# Shaping a nanobody against ribosomal protein uL23

The surface this nanobody covers on bacterial large ribosomal subunit protein uL23 brings together a hydrophobic stretch near the C-terminus, a helix end with its following loop, and a short strand near the N-terminus. All structures and outcomes here are computed from models of the interface, not measured.

Target: MDLDQVIIKPVITEKSTLIRDKQNKYVFIVDKKADKISIYKAIKNMFNVSPLKINVINVGGKLKRVRYKYGFTSSFKKAVITLKKGDKIAIFEGV

Starting nanobody: QVQLQESGGGLVQAGGSLRLSCAASGRTSSINAMAWFRQTPGKEREFVAAILWKIDFALYADSVKGRLTISRGNAKNTVSLQMNVLKPDDTAVYYCAAQSSDLRPDELYWGQGTQVTVSS

Co-folded model of the target and the binder:
């Protein structure tokens, strides 16, 4: 998997902002096939940080009917990235 | 080393629109994100919007969400800020910033700023 395809988007919510401010944790949606090693490399490549800890949460899709056909809601993988005290990603800390 | 140059500032009436642009030059291959901040006299710089370069994902401050849009510009290594439904409170100097892998992750490159004035 190309490292540029691992990180899909940051999660920016009131809750995720609180854990960033209080616990220096950053939350991302990542590719469903990504493992902790590829997530580590992608974060390091994108933000030039070395995470202390990566927690991965798998969120499954649900079967839903939309109009006249069936489909799944998106399944996705969350990564919670913990950084050392003093390590910050400036683009997020300006929010 | 990255140099940033803002343009597009000016005077506009409340409810009006402006489009700011920022061009990056120098070692631009190391840029991972670009952003807009703003500052009024006597206050700290305030985040407005950012775009994560590789994934083309935009972030916004709550105060500007829905009114301001950051996007990649047509020219290489350029970002723009489309500013709609402007309010007098949007009056500030707007600074372009860049996150780069040749800096510490807590550091940014900064432009010189462009003045935006919104009259009632």
């Amino acid at each position: 998997m190309d490292l540029d395809q691992v990180i899909i988007k940051p999660v920016i919510t009131e809750k995720s902002t609180l854990i960033r401010d209080k616990q220096n944790k950053y939350v991302f949606i990542v590719d469903k096939k990504a493992d902790k090693i590829s997530i580590y490399k992608a974060i390091k490549n994108m933000f030039n940080v070395s995470p202390l800890k990566i927690n991965v949460i798998n969120v499954g899709g649900k079967l839903k009917r939309v109009r006249y056909k069936y489909g799944f809601t998106s399944s996705f993988k969350k990564a919670v990235i913990t950084l050392k005290k003093g390590d910050k990603i400036a683009i997020f800390e300006g929010v | 080393q990255v140099q940033l140059q803002e343009s597009g500032g000016g005077l506009v009436q409340a409810g009006g629109s402006l489009r700011l642009s920022c061009a990056a030059s120098g070692r631009t291959s190391s840029i991972n994100a670009m952003a807009w901040f703003r500052q009024t006299p006597g206050k700290e710089r305030e985040f407005v919007a950012a775009i994560l370069w590789k994934i083309d994902f935009a972030l916004y401050a709550d105060s500007v969400k829905g009114r301001l849009t950051i996007s990649r510009g047509n020219a290489k290594n350029t970002v723009s800020l489309q500013m709609n439904v402007l309010k007098p409170d949007d009056t500030a100097v707007y600074y372009c910033a860049a996150q780069s892998s040749d800096l510490r992750p807590d550091e940014l490159y900064w432009g010189q700023g462009t003045q935006v004035t919104v009259s009632s």

Numbering is sequential along each chain and follows no antibody scheme. Mutations are always in the nanobody, and each candidate is built on and compared with the current lead, initially the starting design.

## The hydrophobic patch and its borders

The first candidate changes alanine 50 to proline in CDR2 and serine 101 to tyrosine in CDR3. Ala50 rests against target Ile91, while Ser101 hydrogen-bonds through its backbone to target Asn48. Predicted binding is far weaker, and no reliable pose emerges. Proline may distort the backbone or tyrosine may crowd the loop, but their effects cannot be separated.

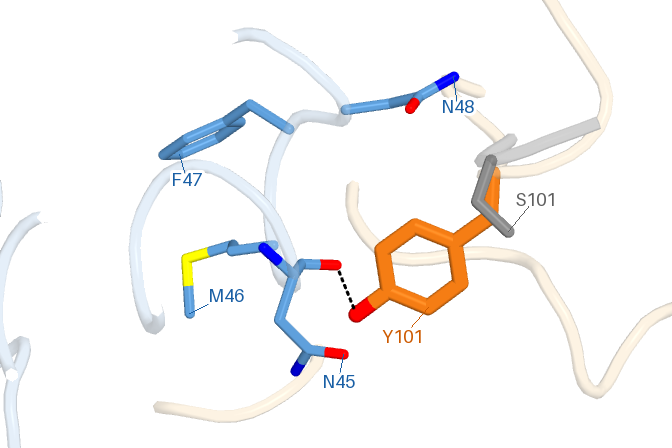
Serine 101 to tyrosine near target Asn45, Met46, Phe47 and Asn48, with the old side chain gray, the new one orange and the target blue. Dashes in these pictures mark polar contacts in a single prediction; only those that persist from model to model count as bonds in the text.

Next comes phenylalanine 57 to leucine, replacing a CDR2 ring that lies against target Lys9 and Pro10. This candidate ranks lower and cannot be placed on the target with confidence. A flat aromatic face probably suits the proline ring and lysine's hydrocarbon stem better than a branched side chain does.

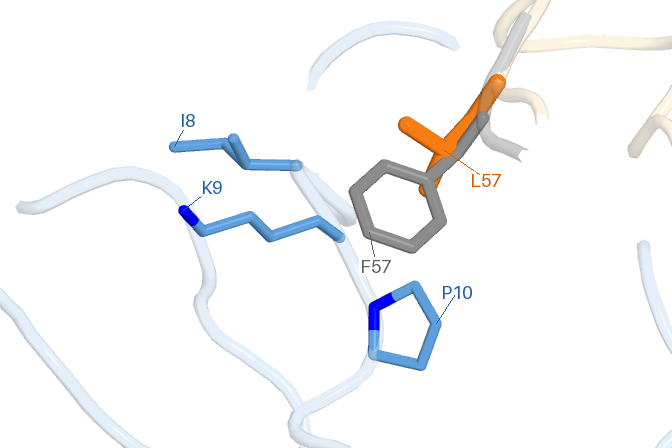
Phenylalanine 57 to leucine beside target Ile8, Lys9 and Pro10.

Phenylalanine 57 to tyrosine, paired with serine 101 to valine, revisits the contacts with target Lys9, Pro10 and Asn48. The pair is predicted to strengthen binding and becomes the current lead. Tyr57 preserves the aromatic packing and Val101 the backbone hydrogen bond. With the same partners as before, the contacts explain little, and neither mutation can take the credit alone.

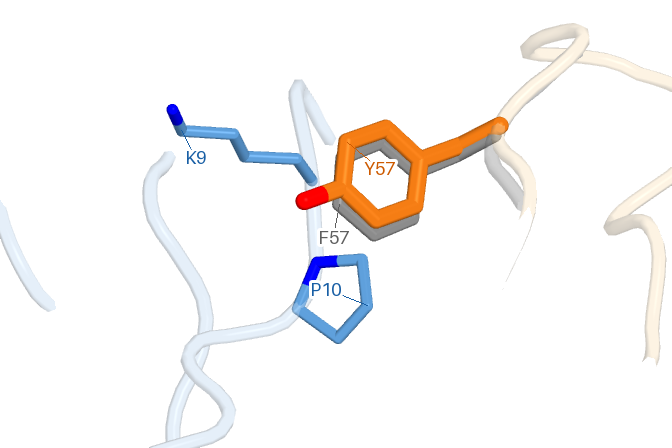
Phenylalanine 57 to tyrosine beside target Lys9 and Pro10.

Methionine 34 to phenylalanine alters a CDR1 residue with no consistent target contact. The ranking is essentially unchanged, so methionine stays. Phe34 makes no lasting contact either, presumably because this side chain faces into the nanobody.

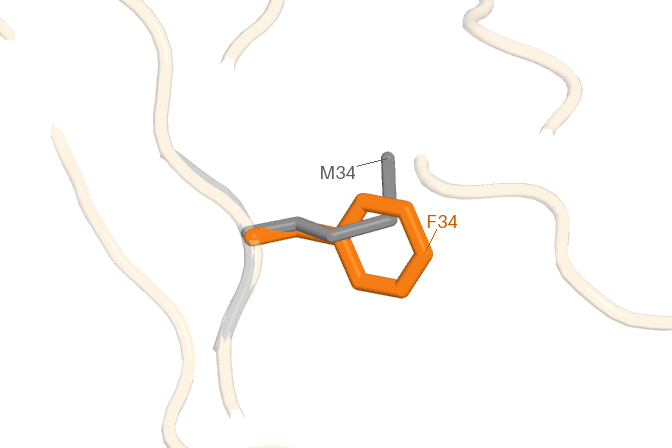
Methionine 34 to phenylalanine, with no target residue near enough to draw.

## The target's C-terminal stretch

In CDR3, proline 105 to lysine comes with leucine 108 to lysine. Pro105 touches target Asn48 and Val49 and shares a backbone hydrogen bond with target Ala90, which Leu108 also leans on. The candidate ranks far worse, and its binding pose is uncertain. Long, charged side chains plausibly fit badly on this largely nonpolar surface near target Lys88, though either mutation could be responsible.

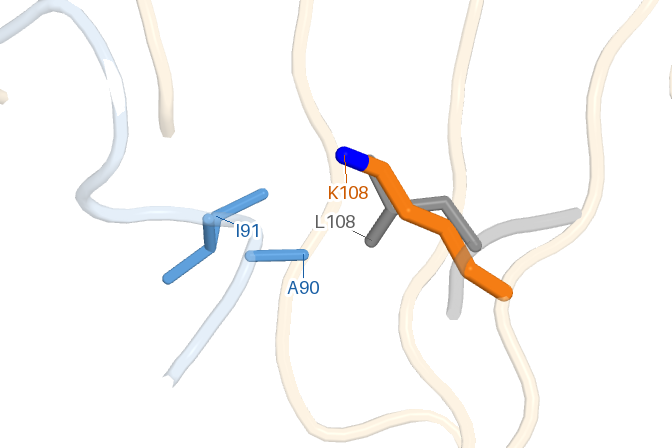
Leucine 108 to lysine near target Ala90 and Ile91, overlaid on the earlier design's pose.

Leucine 52 to isoleucine reshapes a CDR2 side chain that sits against target Pro10. Predicted binding hardly moves, and the current lead stands. Ile52 keeps Pro10 and also reaches target Phe92, so an added contact need not bring a gain. Either isomer seems to fill this space adequately.

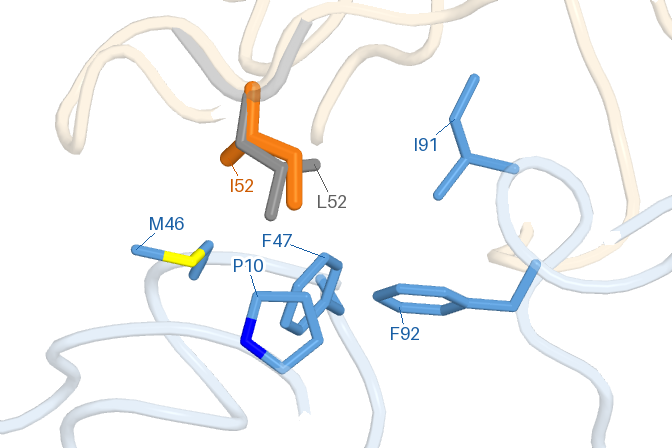
Leucine 52 to isoleucine among target Pro10, Met46, Phe47, Ile91 and Phe92.

Another CDR3 candidate combines proline 105 to serine with aspartate 106 to serine. Pro105 contacts target Asn48, Val49 and Ala90, and Asp106 pairs backbone to backbone with target Lys88. It is superior by the score, and both serines carry forward.

The backbone bonds to Ala90 and Lys88 survive. Ser105 gives up packing on Asn48, keeps Val49 and adds a hydrogen bond to the Lys88 backbone, while nanobody Ala35 now meets target Ile91. Small polar residues may let the loop settle against the exposed target backbone, although neither serine is tested alone.

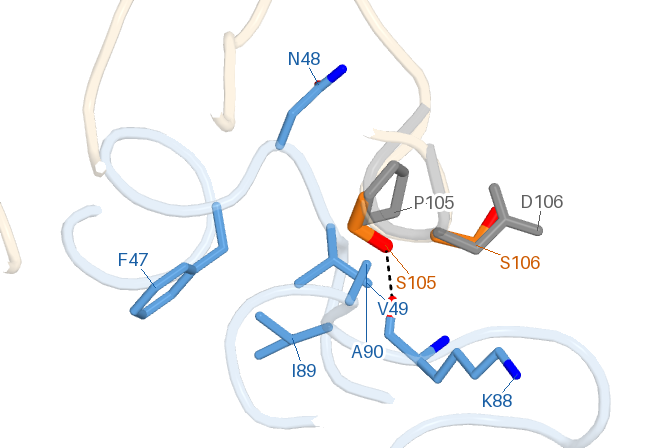
Proline 105 to serine and aspartate 106 to serine, with target Asn48, Val49, Lys88, Ile89 and Ala90.

Alanine 33 to serine adds a hydroxyl to a CDR1 residue touching target Ile91. Predicted binding is stronger, making this the current lead. Ser33 stays against Ile91, and nanobody Leu108 now reaches it too. No new hydrogen bond to the target appears, so a subtle change in how the loops sit may be the cause.

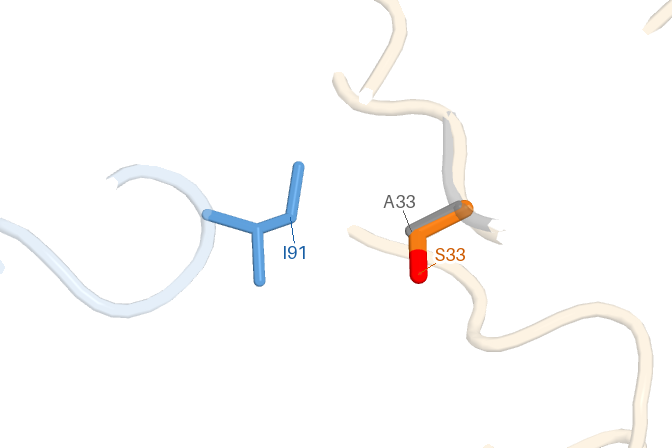
Alanine 33 to serine next to target Ile91.

Leucine 59 to phenylalanine enlarges a CDR2 residue that, in the current lead, contacts target Pro10 and Phe92. The candidate ranks higher and takes over. Phe59 trades Pro10 for target Ile12 and Val95 while keeping Phe92. The broader ring probably covers this hydrophobic cluster more fully.

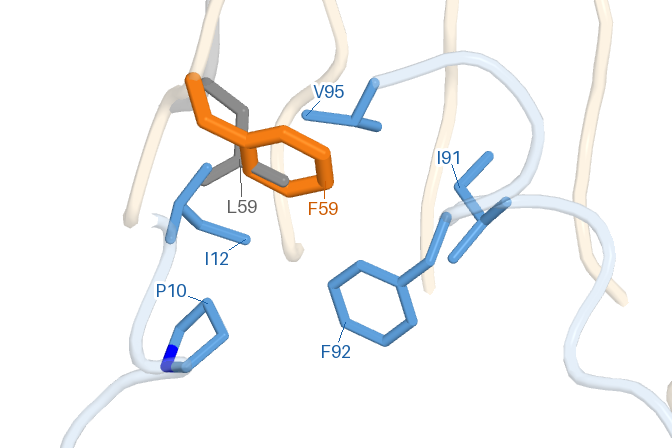
Leucine 59 to phenylalanine among target Pro10, Ile12, Ile91, Phe92 and Val95.

## From the Asn48 loop to Ile91

Valine 101 to proline changes a residue that both presses against target Asn48 and bonds to it through the backbone. The mutation is predicted to weaken binding, so valine remains. Pro101 retains the hydrogen bond but loses the packing. Its ring may restrict how CDR3 sits in this design.

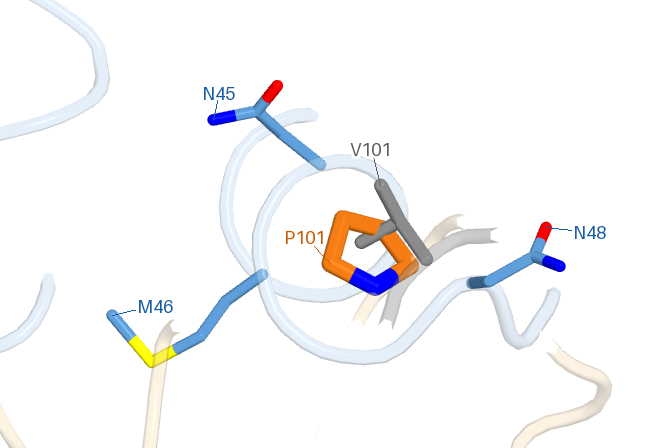
Valine 101 to proline near target Asn45, Met46 and Asn48.

Methionine 34 to phenylalanine returns on the current lead, where Met34 just grazes target Ile91. Again the candidate ranks about level and is not adopted. Phe34 likewise only brushes Ile91. Nanobody Leu52 picks up target Phe92 and nanobody Phe59 picks up target Pro10, apparently without net benefit.

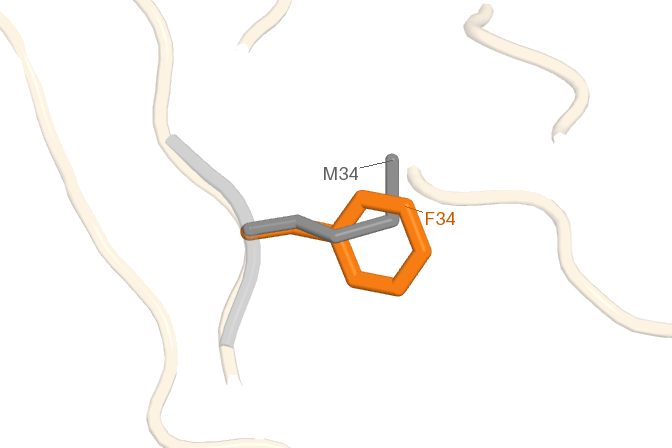
Methionine 34 to phenylalanine, with no target residue within drawing range.

Alanine 50 to leucine puts a larger hydrophobic group where a methyl meets target Ile91. This candidate is far inferior by the score, with no dependable pose. The likely problem is space, since leucine could hold the surfaces apart where alanine just fits. Trouble with the earlier Pro50 would also be consistent with a tightly constrained site.

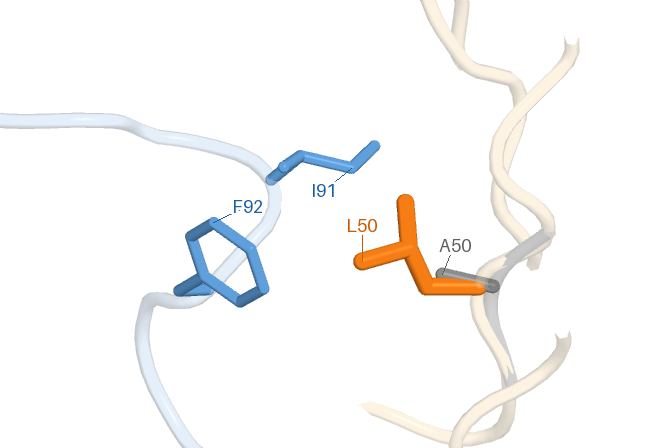
Alanine 50 to leucine near target Ile91 and Phe92, superimposed on the earlier design's pose.

## The helix end and adjoining loop

Lysine 54 to arginine in CDR2 is combined with valine 101 to proline. Lys54 forms a salt bridge with target Asp4, and Val101 packs against and bonds to target Asn48. The combination ranks worse and is set aside.

Arg54 keeps the salt bridge, hydrogen-bonds to target Asn45 and touches target Met46. However, nanobody Asn32 loses its bond to the Asn45 backbone, and Pro101 again keeps only its hydrogen bond. Since proline alone also ranks lower, arginine is not necessarily at fault.

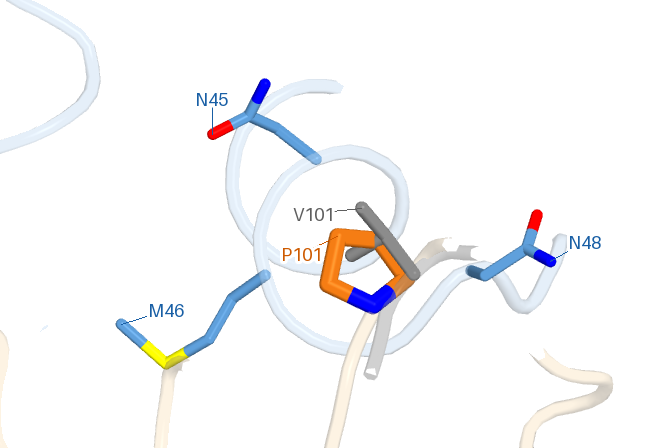
Valine 101 to proline beside target Asn45, Met46 and Asn48.

Asparagine 32 to leucine replaces a CDR1 residue that touches target Met46 and hydrogen-bonds to the backbones of target Asn45 and Met46. Predicted binding is about the same, and asparagine is kept.

Leu32 loses those bonds but packs against target Met46 and Phe47, while nanobody Leu52 gains Phe47 and nanobody Ile55 gains Met46. Nanobody Gln99 moves its hydrogen bond from the Met46 backbone to that of Phe47 and leaves target Ile91, and Val101 stops packing on Asn48. New hydrophobic contact seems roughly to offset the losses.

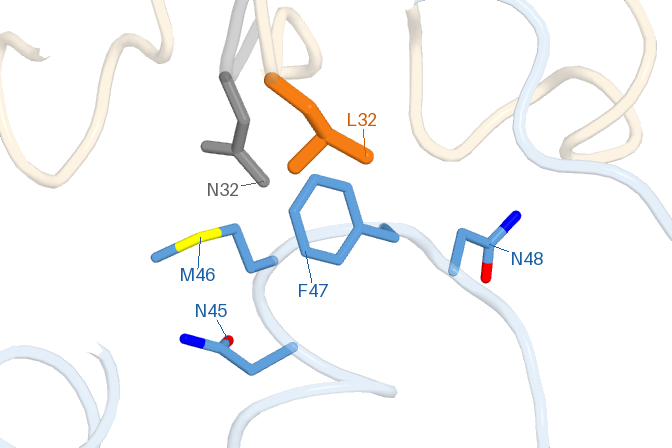
Asparagine 32 to leucine beside target Asn45, Met46, Phe47 and Asn48.

Leucine 103 to serine shortens a CDR3 residue whose backbone bonds to target Asn48. The candidate ranks lower, leaving the current lead in place. That bond persists, but nanobody Asn32 loses its bond to target Asn45, and nanobody Gln99 loses its bond to target Met46 and its packing on target Ile91. Leucine may therefore support the arrangement of the loops.

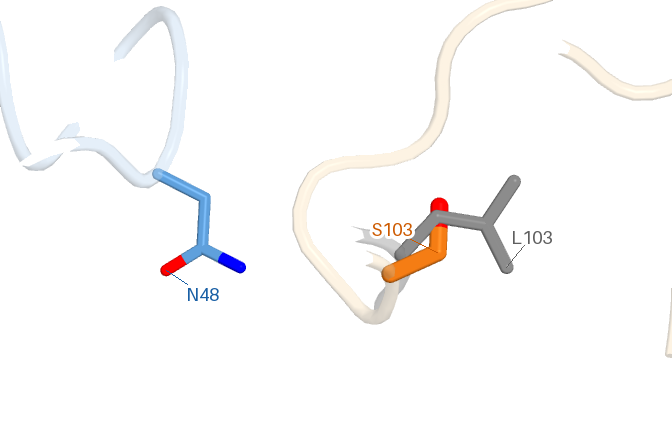
Leucine 103 to serine beside target Asn48.

Asparagine 32 to leucine is then paired with valine 101 to proline, changing the residues that contact target Asn45 and Met46, and target Asn48, respectively. The ranking shows no real change, and neither mutation is kept. Leu32 again packs against Met46 and Phe47, with the same shifts in nanobody Leu52, Ile55 and Gln99. This time Pro101 both bonds to and packs against Asn48, suggesting that proline's cost depends on its surroundings.

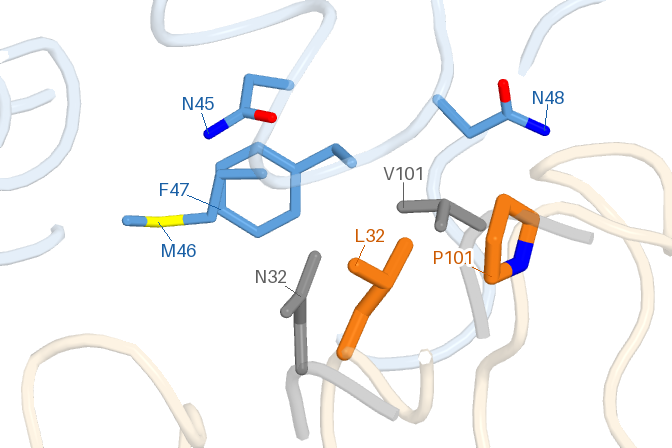
Asparagine 32 to leucine and valine 101 to proline, with target Asn45, Met46, Phe47 and Asn48.

## What uL23 asks of a binder

The best design overall carries Ser33, Tyr57, Phe59, Val101, Ser105 and Ser106. It ranks far higher than the start, and its interface is predicted with confidence.

Final nanobody: QVQLQESGGGLVQAGGSLRLSCAASGRTSSINSMAWFRQTPGKEREFVAAILWKIDYAFYADSVKGRLTISRGNAKNTVSLQMNVLKPDDTAVYYCAAQSVDLRSSELYWGQGTQVTVSS

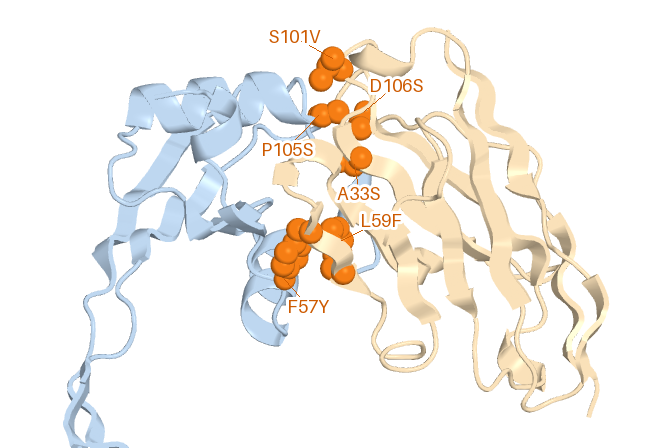
The final complex, with the target pale blue, the nanobody pale orange and side chains that differ from the start as orange spheres.

The predictions favor small side chains around target Ile91, at nanobody positions 33 and 50, with aromatics farther out: Tyr57 on target Lys9 and Pro10, and Phe59 on target Ile12, Phe92 and Val95. Nanobody position 52 accepts leucine or isoleucine. Framework Phe47 against target Gly94 and Val95, and nanobody Lys54 opposite target Asp4, persist, though their importance is not isolated.

CDR3 attaches largely through backbone hydrogen bonds to target Asn48, Lys88 and Ala90. Here the models prefer Val101, Leu103 and the serine pair at 105 and 106, with Gln99 bridging the target's helix end and Ile91. Nanobody position 32 can use either polar bonds or hydrophobic packing, while position 34 offers little.

The predictions argue against bulk at nanobody position 50, losing the aromatic ring at 57, serine at 103, paired lysines at 105 and 108, and proline at 101 while Asn32 is present.